# Fitting a minibinder to a SUKH superfamily protein

A tryptophan sits in a loop just ahead of a short helical stretch on our target, a SUKH superfamily protein from Verrucomicrobiaceae. A 71-residue minibinder faces this region.

Target sequence: MGLSADIAMQFCGRQITAAELDAFEGRHGVSLPKGYRKFMRAYNGGMVSPLAHFTFLDRDYCLHSLYSLNDNFPYELDRMCKSLNWEMAYSLGHLCFGRDPGGSEFFIATRGPDSGAIHFVDREEALGLGVVRIADSFRQLMEGLVPA

Starting binder: SKSKAEEALELGVKRQRLRSIGVKEKDPELYELIEEAFNKIVEMNEKGEITDEALEVFKKRIKKAEEKYGQ

Backbone model:
Amino acid sequence: MGLSADIAMQFCGRQITAAELDAFEGRHGVSLPKGYRKFMRAYNGGMVSPLAHFTFLDRDYCLHSLYSLNDNFPYELDRMCKSLNWEMAYSLGHLCFGRDPGGSEFFIATRGPDSGAIHFVDREEALGLGVVRIADSFRQLMEGLVPA
Amino acid sequence: SKSKAEEALELGVKRQRLRSIGVKEKDPELYELIEEAFNKIVEMNEKGEITDEALEVFKKRIKKAEEKYGQ
């Protein structure tokens, strides 16, 4: 279960192995939350179809696409981990794994007591109020997606 | 309720915006103080022990830069 029955992934990356994910973890010093790791094994990223939202506290957050582990430039997961735009988030143990249609981004915490927590970052309003914890786990996020 | 690690992320986003609007060049001394506080937070986060004191220092330095150079 990981996806709502009305939601599919399109343009998924190639199927990747547990060893490839272990190597990713080693390269970036992260421990992938279980639900996200399972998703990557099943889909390796892709675009959410149809357009779907997760609702939290009366706001809709659209998850448009998730990054793949491979050479799918420019949204390849390894390249996003060391992006100058998000170097500080990765320094604090958060992995950017996807985005909305406007380019705002979704992060998953990879360590500590918040491991698995999902944060949305709205750059235009990021001055103190642009980071919102919208879900407690990747599974909660994905199972909560509803078509628009 | 917001954890210390979540508050650190929010402050880190503000730090990145201050960097993007050129605070490092405009006020290198204040920027170095911000970097010092950020680096301490990163170190503490790796050990799972972010303190309220460290967060308050980081927050105050961010706020000072936002008041002076924000917009």

All structures and binding changes here are computed predictions, not measurements. Each round mutates the parent, the best binder so far, which stays unless a replacement is announced. Residues numbered up to 71 are the binder's unless stated otherwise; higher numbers are the target's.

## Round 1

Leu9, in helix 1, packs against Ala89, His94, His119 and Val131; Val42, in helix 2, meets Ser91. Would L9Q and V42L make the complex more or less stable?

Prediction: Much less stable. No reliable binding arrangement emerges. Burying a polar amide may be costly, though Leu42 could contribute.

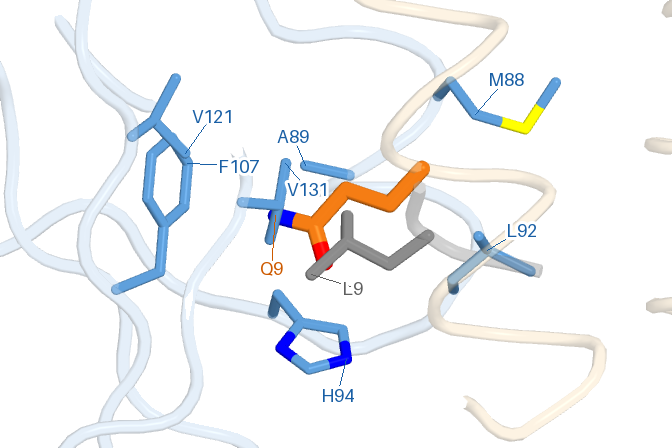
L9Q near Ala89, His94 and Val131, with the old side chain gray, the new orange and target residues blue. Dashes in these pictures mark polar contacts in a single prediction; the discussion ignores those that don't recur across predictions.

## Round 2

Leu9 lies against Ala89, both histidines and Val131; Asn45, in helix 2, hydrogen-bonds to Leu92's backbone. After L9F and N45D, how well does the binder bind?

Prediction: Probably far better, making this the parent. Phe9 additionally reaches Met88, Phe107 and Val121, while Asp45 packs against Leu92 and forms a salt bridge with Arg111. Fuller pocket filling and charge pairing may both help.

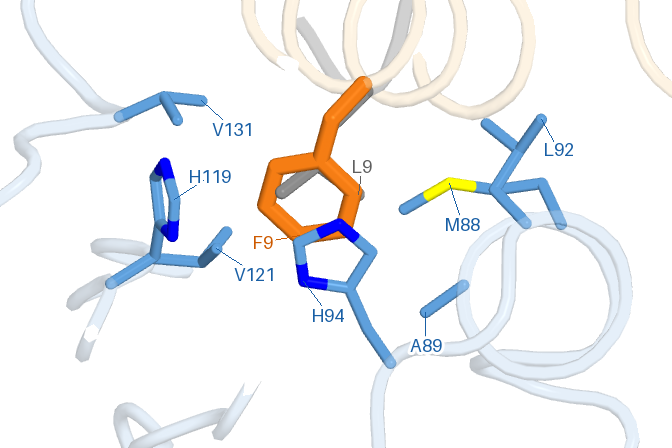
L9F among Met88, His94, His119 and Val121.

## Round 3

In helix 1, Glu10 rests on Val131 and Arg15 pairs with Glu87. How do E10D and R15Q affect recognition?

Prediction: Recognition looks essentially the same. Asp10 only grazes Val131 and Gln15 makes no lasting contact, suggesting both original interactions are dispensable.

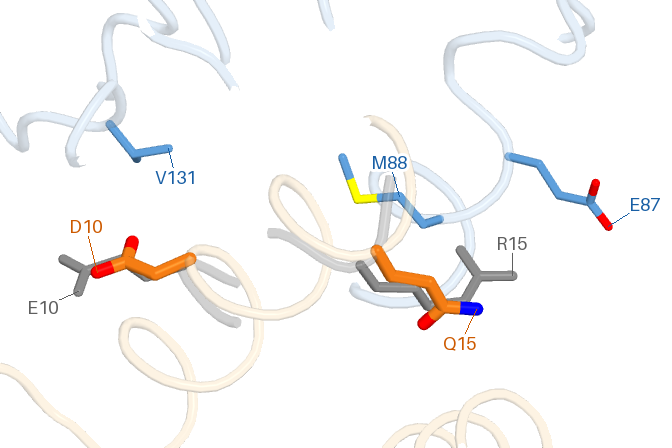
E10D and R15Q with Glu87, Met88 and Val131.

## Round 4

Ala5 brushes Asp114; Asp45 meets Leu92 and Arg111. Verdict on A5S and D45H?

Prediction: Strongly detrimental. Ser5 makes only glancing contacts. His45 touches both former partners and bonds to Leu92's backbone but loses the salt bridge, a plausible cost. The Arg15–Glu87 bridge also disappears.

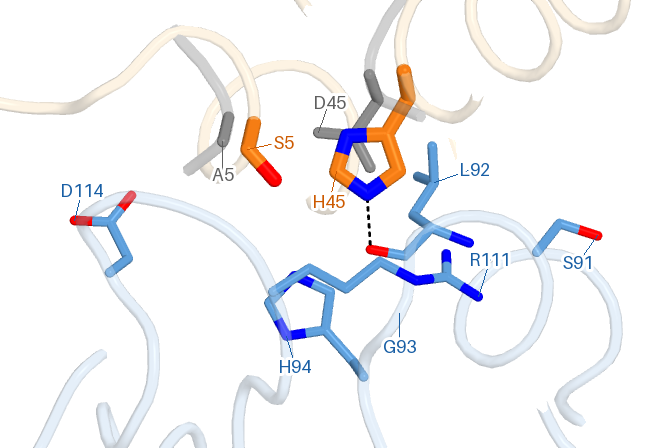
D45H and A5S with Leu92, Arg111 and Asp114.

## Round 5

Ser3, preceding helix 1, hydrogen-bonds to Asp114; Ala8 skims Leu92. What do S3A and A8P mean for target engagement?

Prediction: Probably much weaker engagement. Ala3 cannot make that side-chain bond, and Glu6 loses its salt bridge to Arg133. Pro8 still skims Leu92 but may distort the helix.

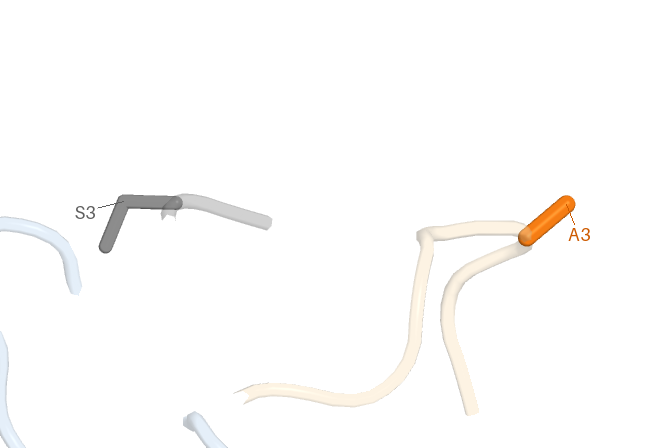
S3A, with the old binder laid onto the new pose and no target residue close enough to draw.

## Round 6

In helix 1, Gly12 lightly touches Met88, and Arg19 brushes Glu87. Are G12K and R19N expected to enhance or reduce affinity?

Prediction: Expected to reduce it. Lys12 reaches Leu92, while Asn19 has no steady partner. The Phe9–Ala89 and Val13–Met88 contacts vanish, perhaps because lysine crowds the interface.

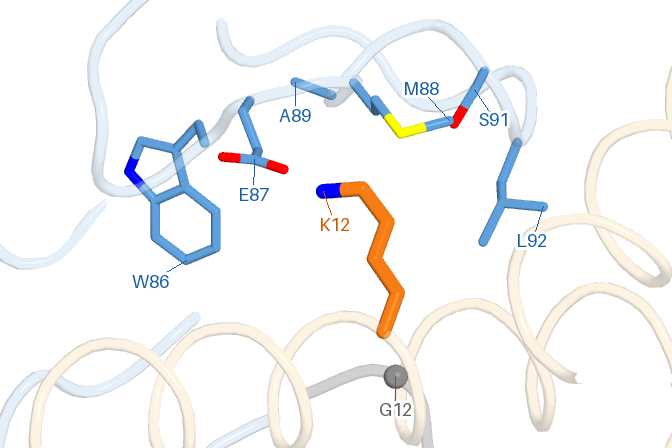
G12K near Met88, Ala89 and Leu92.

## Round 7

Val13 packs against Met88, Val121 and Val131; Arg17 meets Glu125 and bonds to Asp122's backbone. Would V13A and R17K make the complex more or less stable?

Prediction: About equally stable. Ala13 settles against Trp86 and Lys17 against Leu127. Gln16 gains backbone hydrogen bonds to Glu87 and Met88, possibly offsetting lost packing.

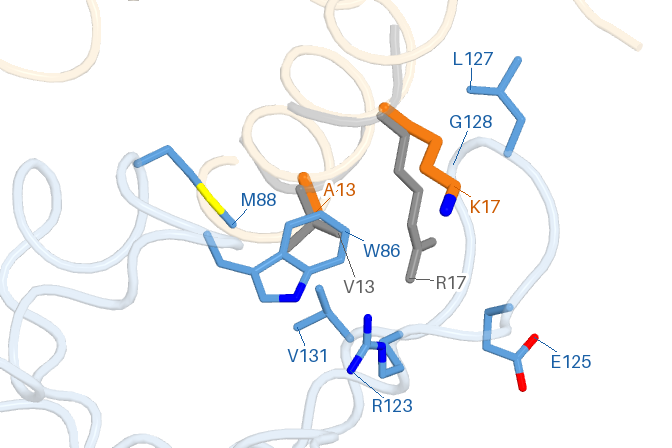
R17K and V13A with Trp86, Glu125 and Leu127.

## Round 8

Arg15 pairs with Glu87; Phe38, in helix 2, covers Met88 and Leu92. After R15M and F38M, how well does the binder bind?

Prediction: Probably less well. Met15 finds no steady contact, and Met38 keeps only Met88. Since round 3 tolerated losing Arg15, the missing ring is the likelier cause.

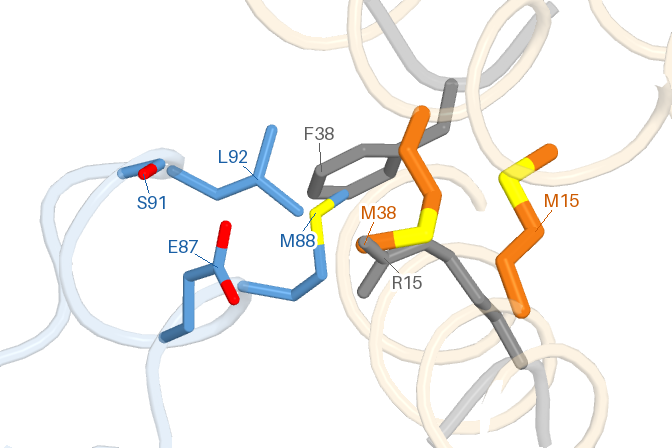
F38M and R15M with Glu87, Met88 and Leu92.

## Round 9

Phe9 fills the pocket by Phe107; Val13 adjoins it at Val121 and Val131. How do F9T and V13W affect recognition?

Prediction: Recognition suffers greatly. Thr9 offers just a hydrogen bond to His94. Trp13 spreads widely, reaching Trp86 and Phe107, yet apparently cannot replace the ring at position 9.

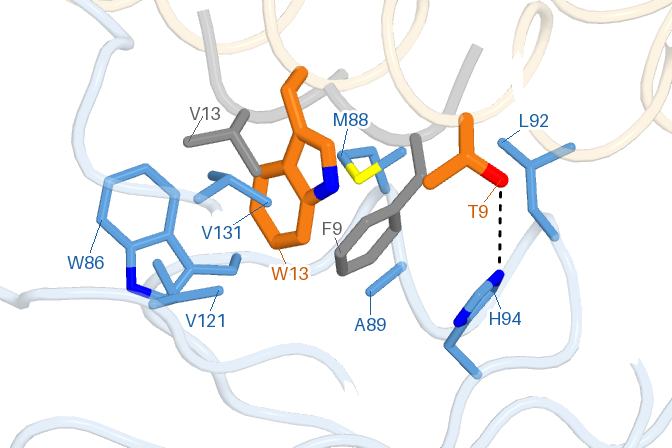
V13W and F9T with Trp86, His94 and Val121.

## Round 10

Ile41, in helix 2, grazes Leu92; Asp45 packs there and pairs with Arg111. Verdict on I41E and D45S?

Prediction: Detrimental. Glu41 still grazes Leu92, and Ser45 hydrogen-bonds to Arg111. A neutral hydroxyl may substitute poorly for a carboxylate, and charge beside leucine may also hurt.

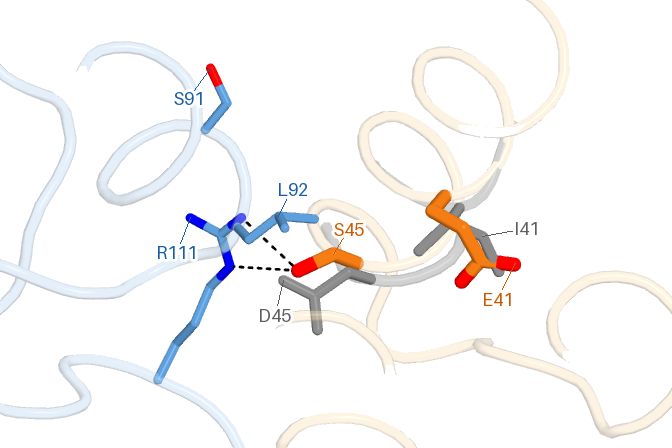
D45S and I41E with Leu92 and Arg111.

## Round 11

Glu6 touches His119 and pairs with Arg133, near the like-charged Asp114; Phe38 covers Met88 and Leu92. What do E6Q and F38N mean for engagement?

Prediction: Probably much weaker engagement. Gln6 retains only His119, and Asn38 only Met88. Lost charge pairing and lost hydrophobic cover could each be responsible.

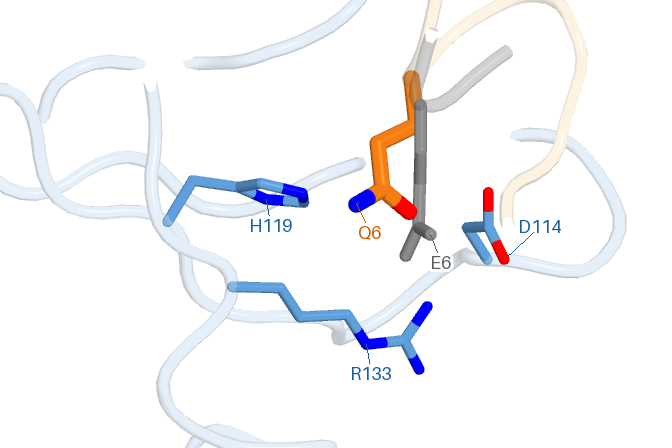
E6Q near Asp114, His119 and Arg133.

## Round 12

Phe9 reaches Phe107 and Val121 within its pocket; Arg17 meets Asp122 and Glu125. Are F9Y and R17K expected to enhance or reduce affinity?

Prediction: Expected to reduce it sharply. Tyr9 gains Leu92 but loses Phe107 and Val121; Lys17 meets Leu127 and Glu125's backbone. Round 7 tolerated R17K, so tyrosine's hydroxyl probably fits badly.

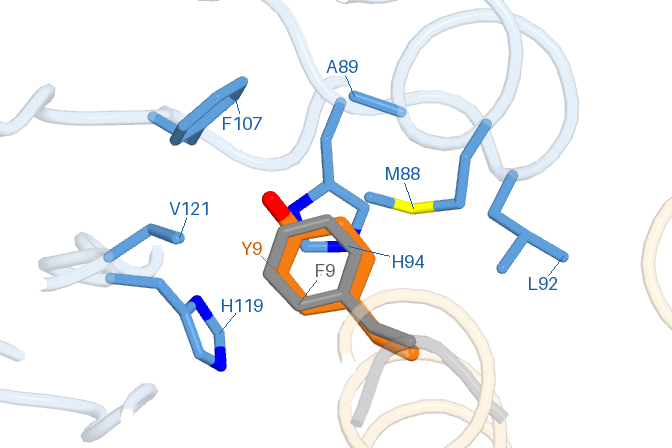
F9Y among Leu92, Phe107 and Val121.

## Round 13

Glu6 touches His119 and pairs with Arg133; Arg15 pairs with Glu87. Would E6D and R15M make the complex more or less stable?

Prediction: More stable, so this becomes the parent. The shorter Asp6 keeps the salt bridge and hydrogen-bonds to His119. Met15 packs against Met88, and Gln16 gains backbone bonds to Leu84, Glu87 and Met88. Either mutation may improve the fit.

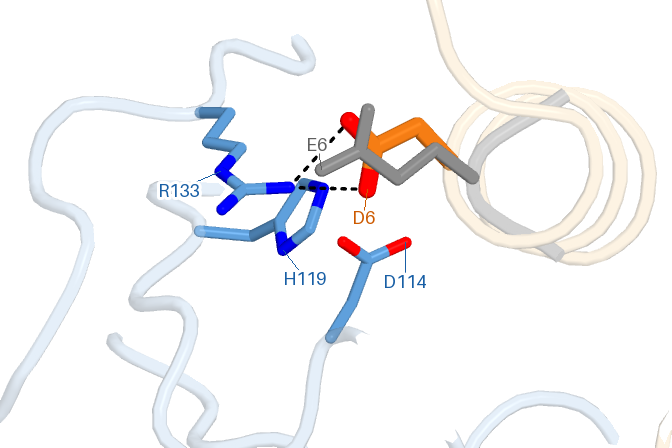
E6D near Asp114, His119 and Arg133.

## Round 14

Early in helix 1, Lys4 has no steady partner; Lys14 brushes Gly128. After K4P and K14R, how well does the binder bind?

Prediction: Probably about as well. Neither new residue holds a target contact. Proline is often tolerated at a helix's beginning, which may apply here.

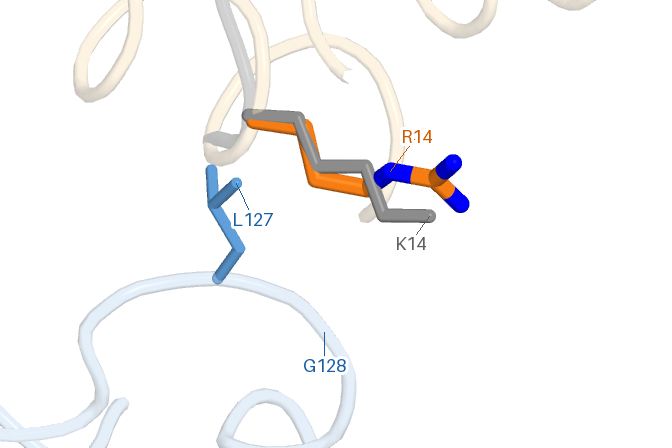
K14R near Leu127 and Gly128.

## Round 15

Ser3 hydrogen-bonds to Asp114; Ser20, in helix 1, makes no lasting contact. How do S3T and S20N affect recognition?

Prediction: Recognition suffers. Thr3 keeps the bond and adds packing, while Asn20 stays unengaged. Gln16 loses its bond to Leu84, but the contacts offer no clear explanation.

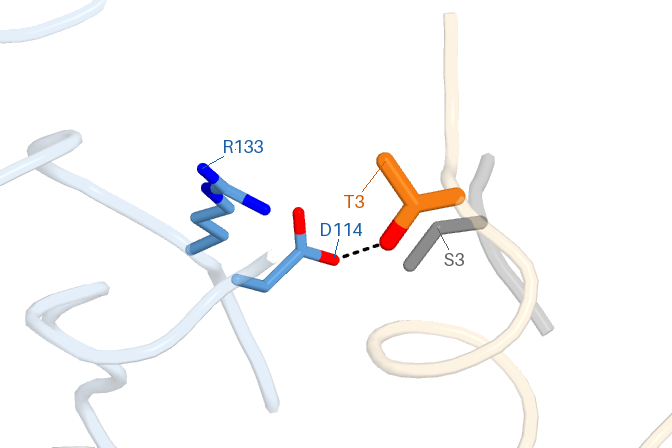
S3T near Asp114 and Arg133.

## Round 16

Val13 rests on Val121 and Val131; Lys14 brushes Gly128. Verdict on V13D and K14D?

Prediction: Strongly detrimental. The binder shifts, neither aspartate holds a contact, and Gln16 loses Asn85 and Glu87. A charge facing the target's valines is probably unwelcome.

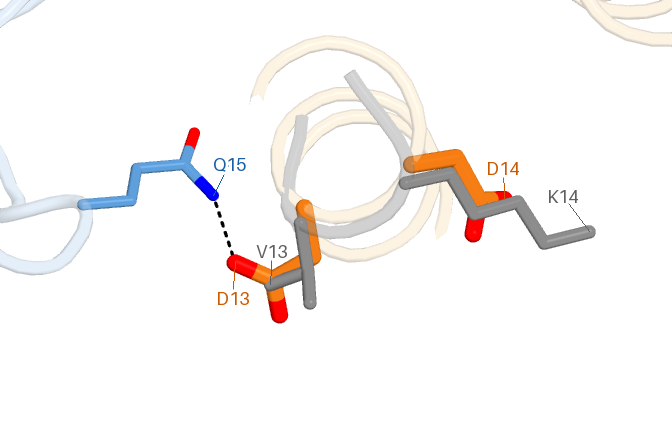
V13D and K14D near the target's Gln15, with the old binder laid onto the new pose.

## Round 17

Lys14 skims Gly128; Lys59, in helix 3, has no steady target partner. What do K14R and K59R mean for engagement?

Prediction: Probably no change. Arg14 still skims Gly128 and Arg59 remains unengaged, as one might expect of charge-preserving swaps outside the main interface.

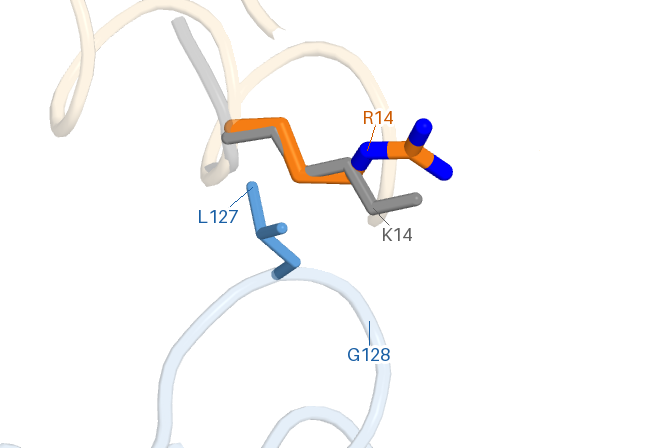
K14R beside Leu127 and Gly128.

## Round 18

Arg19 now pairs with Glu87 and bonds to Leu84's backbone; Phe38 covers Met88, Ser91 and Leu92. Are R19E and F38L expected to enhance or reduce affinity?

Prediction: Expected to reduce it greatly. Glu19 loses both interactions, merely grazing Met88, and Leu38 loses Ser91. Repulsion from Glu87 and thinner packing may both matter.

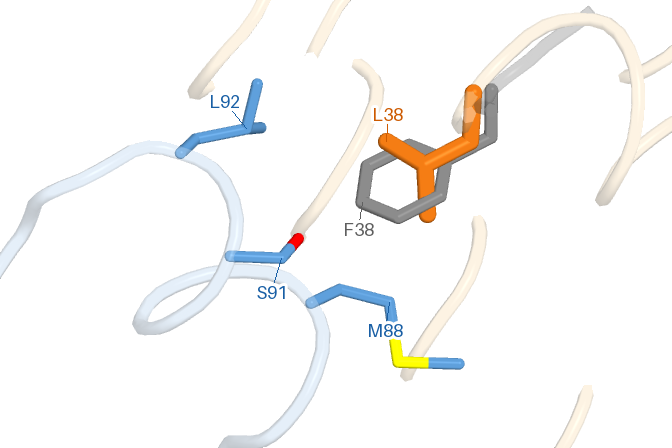
F38L with Met88, Ser91 and Leu92.

## Round 19

Phe9 occupies its pocket; Gln16 touches Asn85 and bonds to the backbone of Leu84, Glu87 and Met88. Would F9P and Q16M make the complex more or less stable?

Prediction: Far less stable. The binder finds no dependable placement. Proline likely disrupts helix 1 and empties the pocket, while methionine cannot reproduce glutamine's hydrogen bonds.

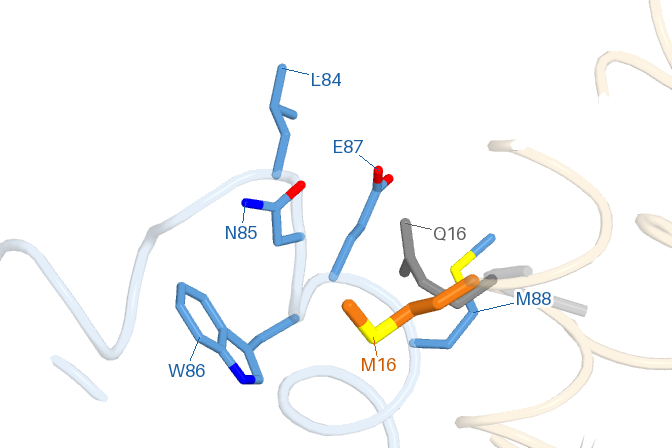
Q16M near Leu84, Glu87 and Met88, with the variant laid onto the earlier design's pose.

## What this target wants

The best design comes from round 13 and carries E6D, L9F, R15M and N45D. It is predicted to bind far better than the starting binder, with a confidently modelled interface.

Final binder: SKSKADEAFELGVKMQRLRSIGVKEKDPELYELIEEAFNKIVEMDEKGEITDEALEVFKKRIKKAEEKYGQ

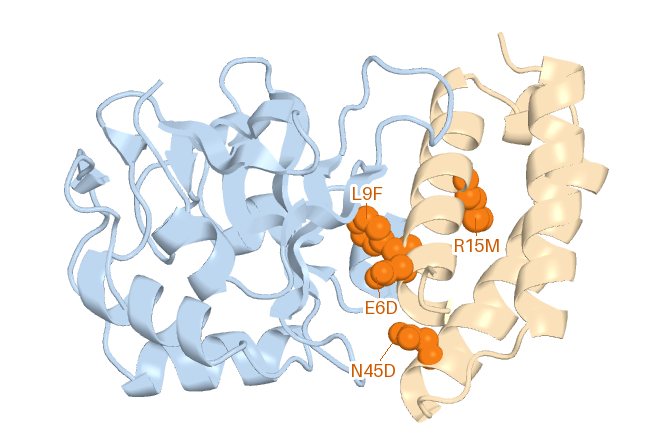
The final complex, with the target pale blue, the binder pale orange and side chains changed from the start as orange spheres.

Mutations came in pairs, so individual preferences are inferences. The predictions favor phenylalanine at position 9, reaching Phe107 and Val121, and at 38, covering Met88 and Leu92. Position 13 suits a small nonpolar side chain, and methionine at 15 can add packing against Met88.

Around this core, they favor aspartates at 6 and 45 facing Arg133 and Arg111, Ser3 bonding to Asp114, Gln16 holding the target's backbone, and Arg19 beside Glu87. Positions 4, 10, 14, 17 and 59 appear more forgiving.

They argue against polar groups at 9, even tyrosine's hydroxyl, and against bulk at 12, acids at 13 or 19, smaller side chains at 38, neutralizing 6 or 45, and proline in the middle of helix 1.